The target is a bacterial DUF2487 family protein, possibly a single domain of it.

Target sequence: MRWTEKDIKQYLPEKEYIDTLLIPMIPFDPASDQMMGKQAFQREINQIFTNLIEKEYRGRIFLAPEYYYISGTAETEVSRLNSWISQFRKQPFKHVFLLTFDAKWKKHEDELTGKLLWVPAIQSGNIQSTETQSFVKEQAGQISELIQAYW

Starting minibinder sequence: NLPRYAVRVFEEALEEDGDEEEEEEFFFDLVLFFARILFFLRIRRRRLRRRGNREGEEEVSKEIQEVINVIPLLLELYEERRQ

The two are predicted to dock like this:
């Protein structure tokens, strides 16, 4: 399930089956020329990756809208992210996962009200290449193992 | 190919301007990530064995071997960097 009008109509009668929320966390730093290219690539990789997971688990996973944050501001973002999770928890989700490629979030794991899933990810490459698509598929497989462990 | 994926992720992290402590922290994060995957794969294999699913058990055994091979490879790369 995705955050679209069509999917919400399907979700509302199926809440007991769609019990897992996945929130992608996307860094944003337009002040650094060097980081703009890397973060744009990582956002595109994240979208391919989360689309694969949602498509495979469409009957159980709700893929939330992406949570964008300013890079290097995790300390100030914890409260805002927890407020967002709080609103989502008014729905009967049994599992709330926070998906990040940014290891800096790990030091805030105990403060977060969702389960942090840190995933190692490539930071560069040709998005359309067979090599990049193979890496993304392997990465999606690794996260599927972590999610299934909670089911 | 999981070992190539892990090597590339680690090499890209080492190219960033981080101090020695940040590089060490990322190395341990990466090792712990794969150790966690290995732990859950072993549980999955045991469940498949109990159910008599030989084909599934064999597939998971191949995945387990790939993950086992990643950890010493990451250690070798980390040790080479510190020389």
């Amino acid at each position: 399930m995705r955050w679209t009008e069509k999917d919400i109509k399907q979700y509302l009668p199926e809440k007991e089956y769609i019990d897992t929320l996945l929130i992608p966390m996307i860094p944003f730093d337009p002040a650094s020329d060097q980081m703009m290219g890397k973060q744009a690539f990582q956002r595109e990789i994240n979208q391919i990756f989360t689309n694969l997971i949602e498509k495979e688990y469409r009957g159980r996973i709700f893929l939330a809208p992406e949570y964008y944050y300013i890079s290097g501001t995790a300390e100030t973002e914890v409260s805002r992210l927890n407020s967002w999770i709080s609103q989502f928890r008014k729905q009967p989700f049994k599992h709330v996962f926070l998906l990040t490629f940014d290891a800096k979030w790990k030091k805030h794991e105990d403060e977060l009200t969702g389960k942090l899933l840190w995933v190692p990810a490539i930071q560069s490459g040709n998005i359309q290449s067979t090599e990049t698509q193979s890496f993304v598929k392997e990465q999606a497989g690794q996260i599927s193992e972590l999610i299934q462990a909670y089911w | 190919n999981l070992p190539r994926y892990a090597v590339r992720v680690f090499e890209e992290a080492l190219e960033e301007d981080g101090d020695e402590e940040e590089e060490e922290e990322f190395f341990f994060d990466l090792v712990l990530f794969f150790a966690r995957i290995l732990f859950f794969l072993r549980i999955r294999r045991r469940r498949l064995r109990r159910r008599g699913n030989r084909e599934g058990e064999e597939e998971v055994s191949k995945e387990i071997q790939e993950v086992i091979n990643v950890i010493p490879l990451l250690l070798e790369l980390y040790e080479e960097r510190r020389q």

All structures and changes in binding described here are computed predictions, not measurements.

The first mutant combines D29Y and F40G in the binder's second helix. Asp29 lies against target Lys106 and Trp118, forming a salt bridge with the lysine, and Phe40 rests on target Leu146 and Ala149. When these substitutions are introduced, predicted binding improves, and the mutant becomes the incumbent, the design to build on. Tyr29 gives up the salt bridge but contacts target Ala103 as well as Lys106 and Trp118, while Gly40 only grazes its former partners. Binder Glu25 gains a salt bridge to target Lys107. An aromatic ring plausibly suits this largely nonpolar patch, although neither substitution is tested alone.

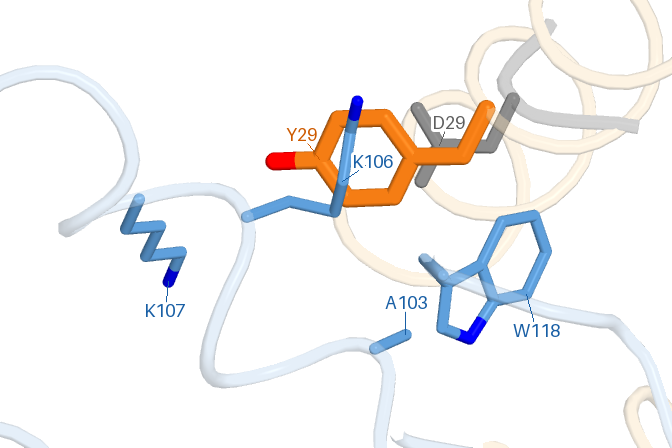
D29Y beside target Ala103, Lys106, Lys107 and Trp118, with the old side chain gray, the new one orange and target residues blue. Only one of the repeated predictions is pictured each time, with dashes for its possible hydrogen bonds; the description keeps to bonds found in a majority of the models.

The next mutant pairs N1G with I37L. The binder's N-terminal Asn1 makes a backbone hydrogen bond to target Glu138, and Ile37, in the second helix, touches target Gln142. Predicted affinity is diminished relative to the incumbent. Leu37 keeps its contact, but Gly1 hardly reaches Glu138, and binder Arg4 and Tyr5 lose polar bonds to target Glu131 and Gln139. A more flexible N-terminus may loosen the start of the first helix.

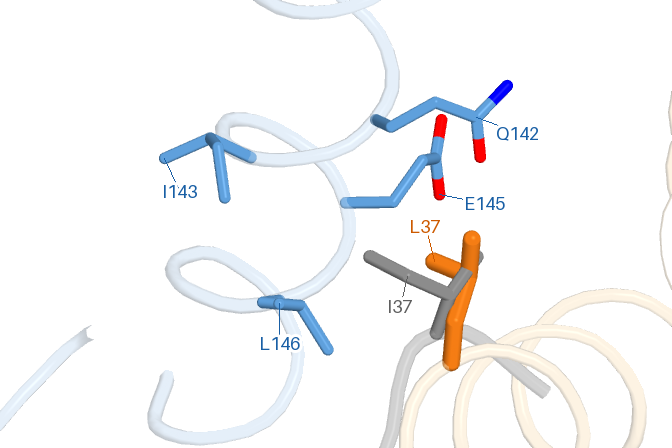
I37L near target Gln142, Ile143, Glu145 and Leu146.

R8Y and R36L replace an arginine in each of the binder's first two helices. Arg8 lies on target Ile122 and hydrogen-bonds to the Ser124 backbone. Arg36 lies on target Leu146 and bonds to the Leu116 backbone, close to the like charge of Lys115. This mutant is likely a far poorer binder than the incumbent. Tyr8 and Leu36 preserve the nonpolar contacts but lose the backbone hydrogen bonds, which seem to be worth more than relief from the charge repulsion.

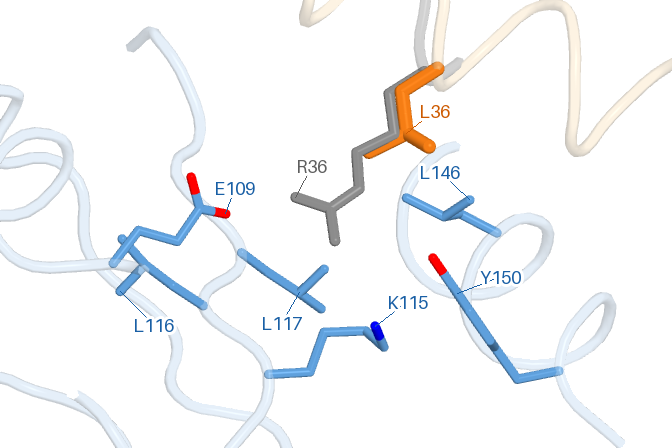
R36L near target Lys115, Leu116, Leu146 and Tyr150.

Y5D and Y29K exchange binder tyrosines for charged residues. Tyr5, in the first helix, contacts target Ile122, Phe135 and Gln139 and hydrogen-bonds to Gln139 and the Pro120 backbone. Tyr29 covers target Ala103, Lys106 and Trp118. The predicted effect is to weaken binding greatly. No reliable bound arrangement emerges, so new contacts cannot be assigned. Both substitutions put charge where a ring was packed, and Lys29 would also face target Lys106, so either could be responsible.

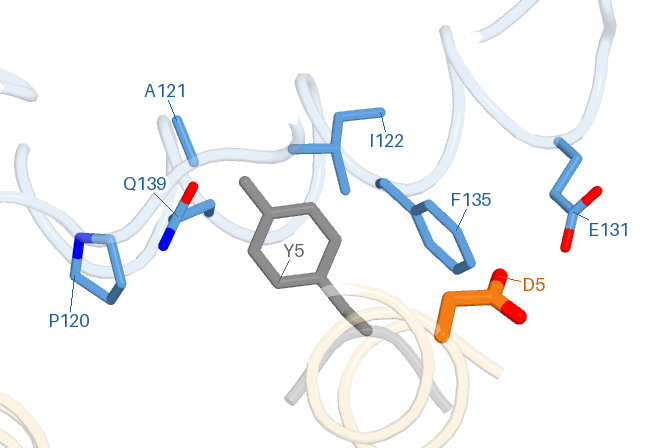
Y5D superimposed on the incumbent's pose, near target Pro120, Ile122, Phe135 and Gln139.

E12Q and F33L are tested together. Binder Glu12, in the first helix, touches target Ile122 and Gln123 and hydrogen-bonds to Ser124 and the Gln123 backbone. Phe33, in the second helix, sits against target Trp118, Val119, Pro120 and Ile143. All told, the mutant is predicted to bind much more weakly. The binder docks differently, with Gln12 scarcely touching the target and Leu33 displaced to target Phe135, Glu138 and Gln142. Even these conservative changes may remove a charge and a ring that set the binder's position.

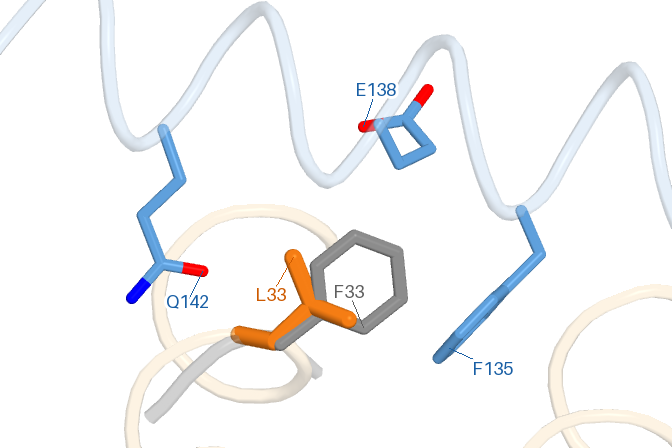
F33L near target Phe135, Glu138 and Gln142, with the incumbent superimposed on the mutant's pose.

E25L and E63Q each remove a negative charge from the binder. Glu25, in the second helix, pairs with target Lys107, whereas Glu63, in the third, lies near the like-charged target Glu145. Computed binding after these substitutions is weaker. Neither new residue holds a steady contact, and binder Asn1 and Tyr5 lose hydrogen bonds to target Glu138 and Pro120. Losing the salt bridge may cost more than easing the repulsion returns.

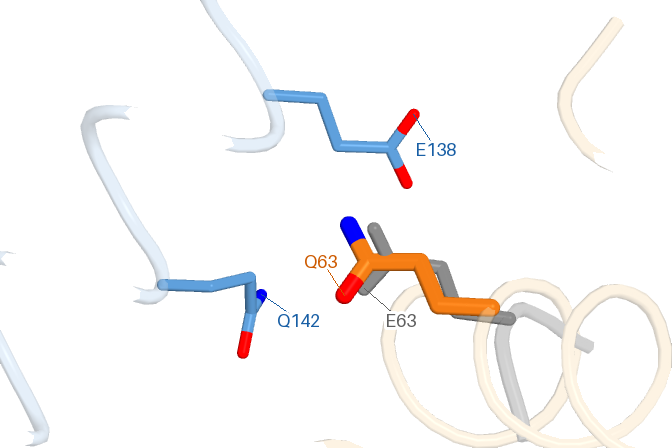
E63Q near target Glu138 and Gln142, with the incumbent superimposed on the mutant's pose.

Y5Q and R8K both alter the binder's first helix, where Tyr5 lies among target Ile122, Phe135 and Gln139 and Arg8 bonds to the target Ser124 backbone. With these substitutions in the incumbent, predicted binding is weakened. Gln5 touches Phe135 and hydrogen-bonds to target Glu138 but leaves Ile122 and Gln139. Lys8 stays on Ile122 without the backbone bond, and binder Val9 moves from target Ala121 and Ile122 to Phe135. The helix appears to slip from this target loop without the ring and the guanidinium group.

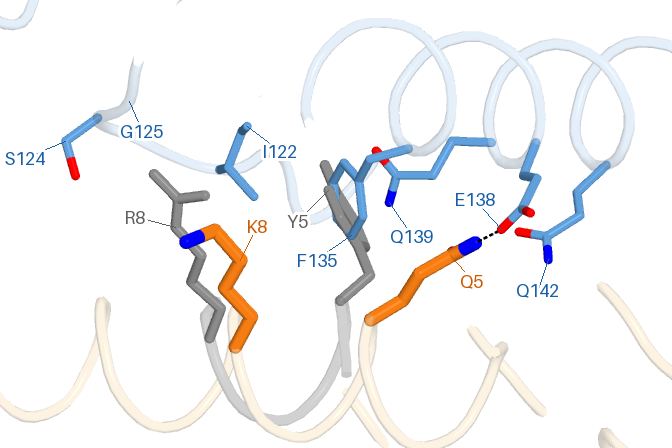
Y5Q and R8K near target Ile122, Ser124, Phe135, Glu138 and Gln139.

Another mutant joins E12L to F26Y. Binder Glu12 hydrogen-bonds to target Gln123 and Ser124, and Phe26, in the second helix, contacts target Ala103 and Trp118. Predicted affinity falls far below the incumbent's. Tyr26 keeps the same partners, while Leu12 settles on target Ala121 and Ile122, and binder Tyr5 and Arg8 lose their hold on Ile122. Leucine cannot replace the carboxylate's hydrogen bonds, making it the likelier cause.

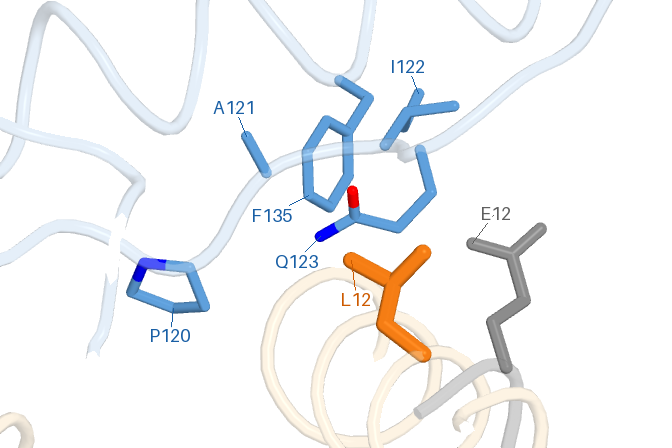
E12L near target Ala121, Ile122 and Gln123, with the incumbent superimposed on the mutant's pose.

L41M and E63L change the binder residues facing target Glu145. Leu41, in the second helix, only brushes it, and Glu63 brings a like charge close. The mutant is likely a poorer binder than the incumbent. Met41 contacts target Gln142, Leu63 grazes Glu145, and binder Ile37 gains contact with target Leu146. These contacts do not explain the loss.

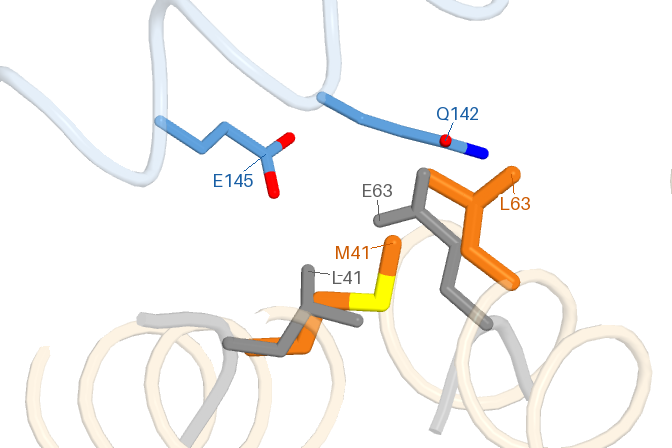
L41M and E63L beside target Gln142 and Glu145.

Y5R and R8L replace the binder's Tyr5 ring, which lies against target Ile122 and Phe135, and Arg8, which reaches target Ile122 and Ser124. Their modelled effect is to weaken binding. The binder shifts, Arg5 forms a salt bridge with target Glu138, and Leu8 has no stable partner. Binder Leu2 gains contacts with target Phe135, Glu138 and Gln142, but these apparently fail to compensate for the lost grip on the loop.

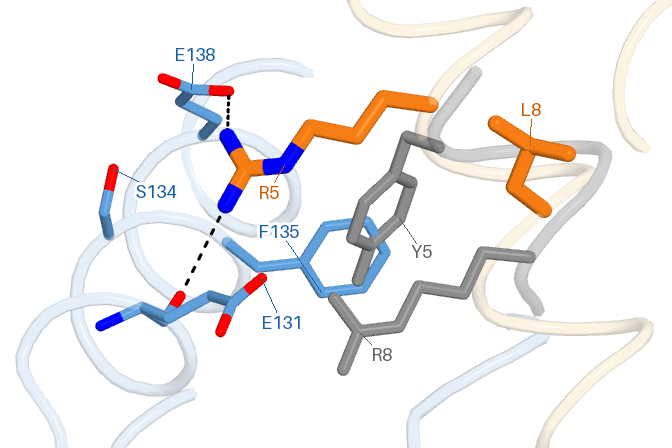
Y5R and R8L near target Glu131, Phe135 and Glu138, with the incumbent superimposed on the mutant's pose.

Y5F is combined with I37E. The first removes the hydroxyl through which binder Tyr5 can bond to target Pro120 and Gln139, and the second replaces the isoleucine touching target Gln142. Overall, the mutant is expected to bind far more weakly. The model finds no dependable pose. Glu37 would place a charge near target Leu146 and Glu145, a plausible penalty, but this mutant cannot separate it from the loss of the hydroxyl.

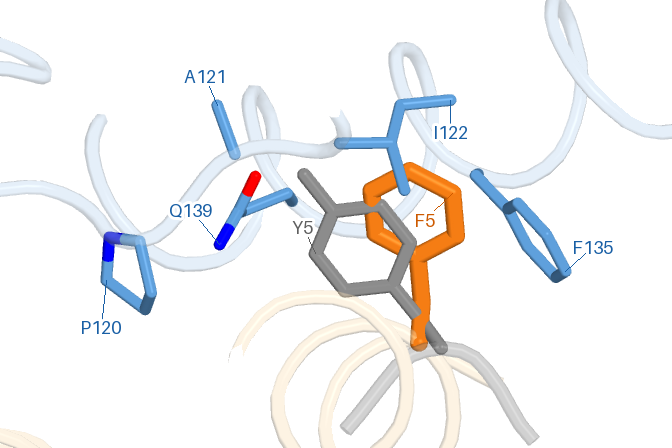
Y5F superimposed on the incumbent's pose, near target Pro120, Ile122, Phe135 and Gln139.

E12L is next paired with L30F. Binder Glu12 bonds to target Gln123 and Ser124, and Leu30, in the second helix, rests on target Pro120. Predicted binding after these substitutions is much weaker. The placement of the binder is too uncertain to read contacts from. The loss of the Glu12 hydrogen bonds may be compounded by a larger side chain crowding Pro120.

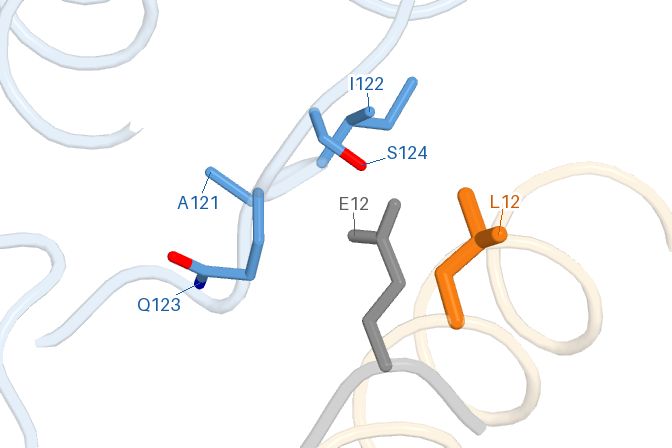
E12L near target Ala121, Ile122, Gln123 and Ser124.

Y5F is now tested with F39W. Binder Tyr5 both packs and hydrogen-bonds around target Pro120 and Gln139, while Phe39, in the second helix, only skims target Leu146 and Tyr150. When this pair is introduced, predicted binding improves, and the mutant becomes the incumbent. Phe5 fits against target Pro120, Ile122, Phe135 and Gln139 without hydrogen bonds, and Trp39 covers Leu146, Ala149 and Tyr150. Binder Arg8 gains a salt bridge to target Glu131, and Ile37 reaches Leu146. The larger indole plausibly fills underused surface, though the credit cannot be divided. The hydroxyl at position 5 appears dispensable, which points to I37E as the cause of the earlier Y5F mutant's predicted loss.

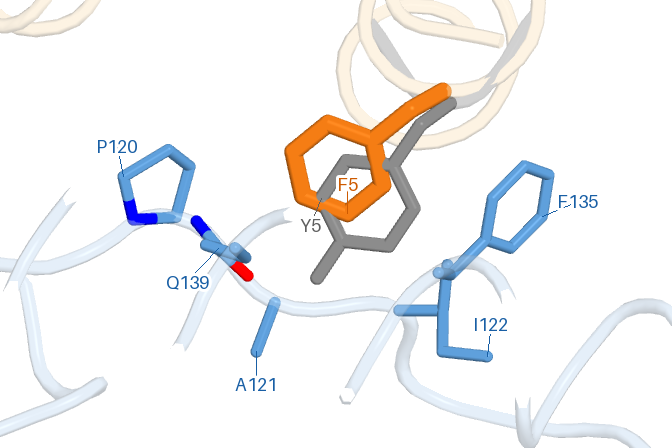
Y5F among target Pro120, Ile122, Phe135 and Gln139.

E12L and E63N are made in the new incumbent, where Glu12 still bonds to target Gln123 and Ser124 and Glu63 remains near target Glu145. Predicted affinity is diminished. Leu12 makes only marginal contact with Gln123, Asn63 has no lasting partner, and binder Phe5 and Arg8 lose contact with target Pro120 and Ile122, respectively. Every mutant lacking Glu12 has fared worse, suggesting that it secures the first helix, although each carries a second substitution.

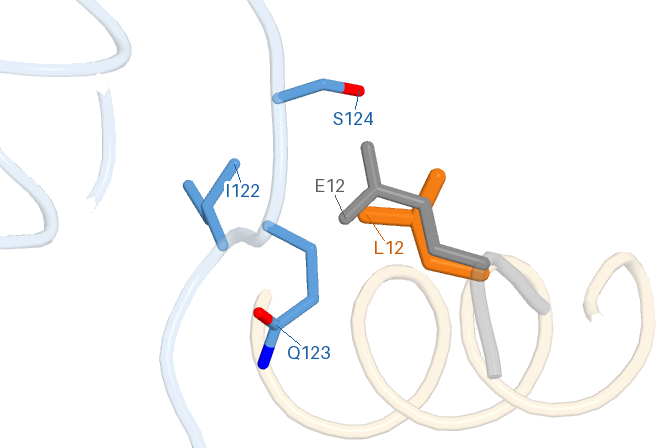
E12L beside target Ile122, Gln123 and Ser124.

E25Q and E63Y replace the binder glutamate paired with target Lys107 and the one close to target Glu145. The mutant is likely on par with the incumbent, which is retained. Gln25 barely reaches Lys107, whereas Tyr63 lies against target Gln142 and hydrogen-bonds to it and to Glu138. The new bonds may offset the lost salt bridge, though binder Glu66 also comes near the like charge of Glu138.

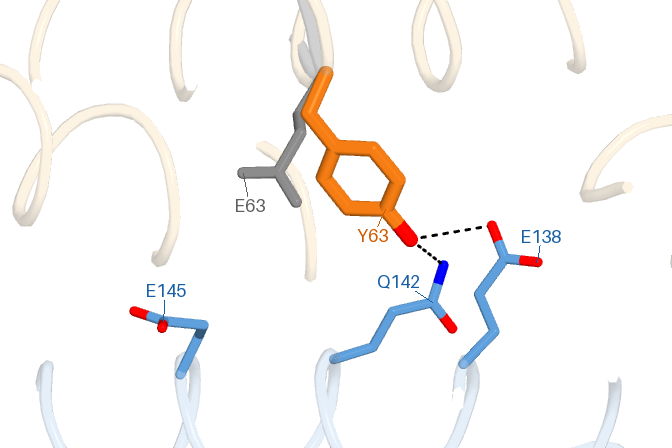
E63Y near target Glu138, Gln142 and Glu145.

Y29V and I43Y both fall in the binder's second helix. Tyr29 covers target Ala103, Lys106 and Trp118, and Ile43 touches target Ala149. The predicted effect is to weaken binding sharply. No trustworthy pose is obtained. Valine is probably too short to span the Trp118 patch, and tyrosine may be too bulky beside Ala149, but their contributions are unresolved.

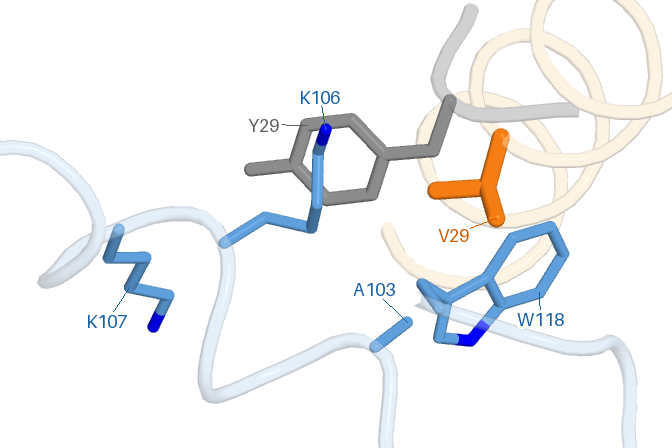
Y29V near target Ala103, Lys106, Lys107 and Trp118.

The best design overall carries D29Y, F40G, Y5F and F39W. It is predicted to bind far better than the starting design, with a confidently modelled interface.

Final sequence: NLPRFAVRVFEEALEEDGDEEEEEEFFFYLVLFFARILWGLRIRRRRLRRRGNREGEEEVSKEIQEVINVIPLLLELYEERRQ

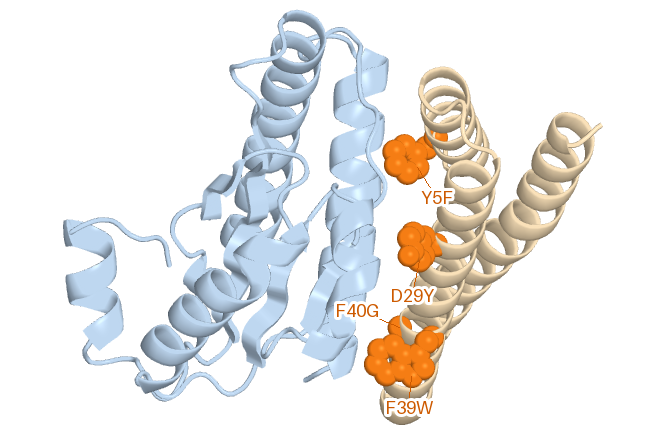
The final complex, with the target pale blue, the binder pale orange and side chains that differ from the start as orange spheres.

The predictions favor a binder that packs aromatic residues onto the target's nonpolar patches and hydrogen-bonds to its exposed backbone, although paired substitutions leave each individual preference an inference. On the first helix, they favor a ring at position 5 against target Pro120, Ile122 and Phe135, with Arg8 and Glu12 holding the Gln123 and Ser124 loop. On the second, they favor Tyr29 and Phe33 around target Trp118, Leu30 on Pro120, Arg36 at the Leu116 backbone, and nonpolar Ile37, Trp39 and Ile43 along the target helix bearing Leu146 and Ala149. Position 40 can do without a side chain.

The predictions disfavor charged or small residues in place of the rings at binder positions 5 and 29, a charge at 37, and replacement of Arg8, Glu12 or Arg36. Smaller side chains at 33 and bulkier ones at 30 or 43 are also suspect. At the periphery, the Glu25 salt bridge appears useful but replaceable, and no mutant that removes the repulsion between binder Glu63 and target Glu145 improves predicted binding.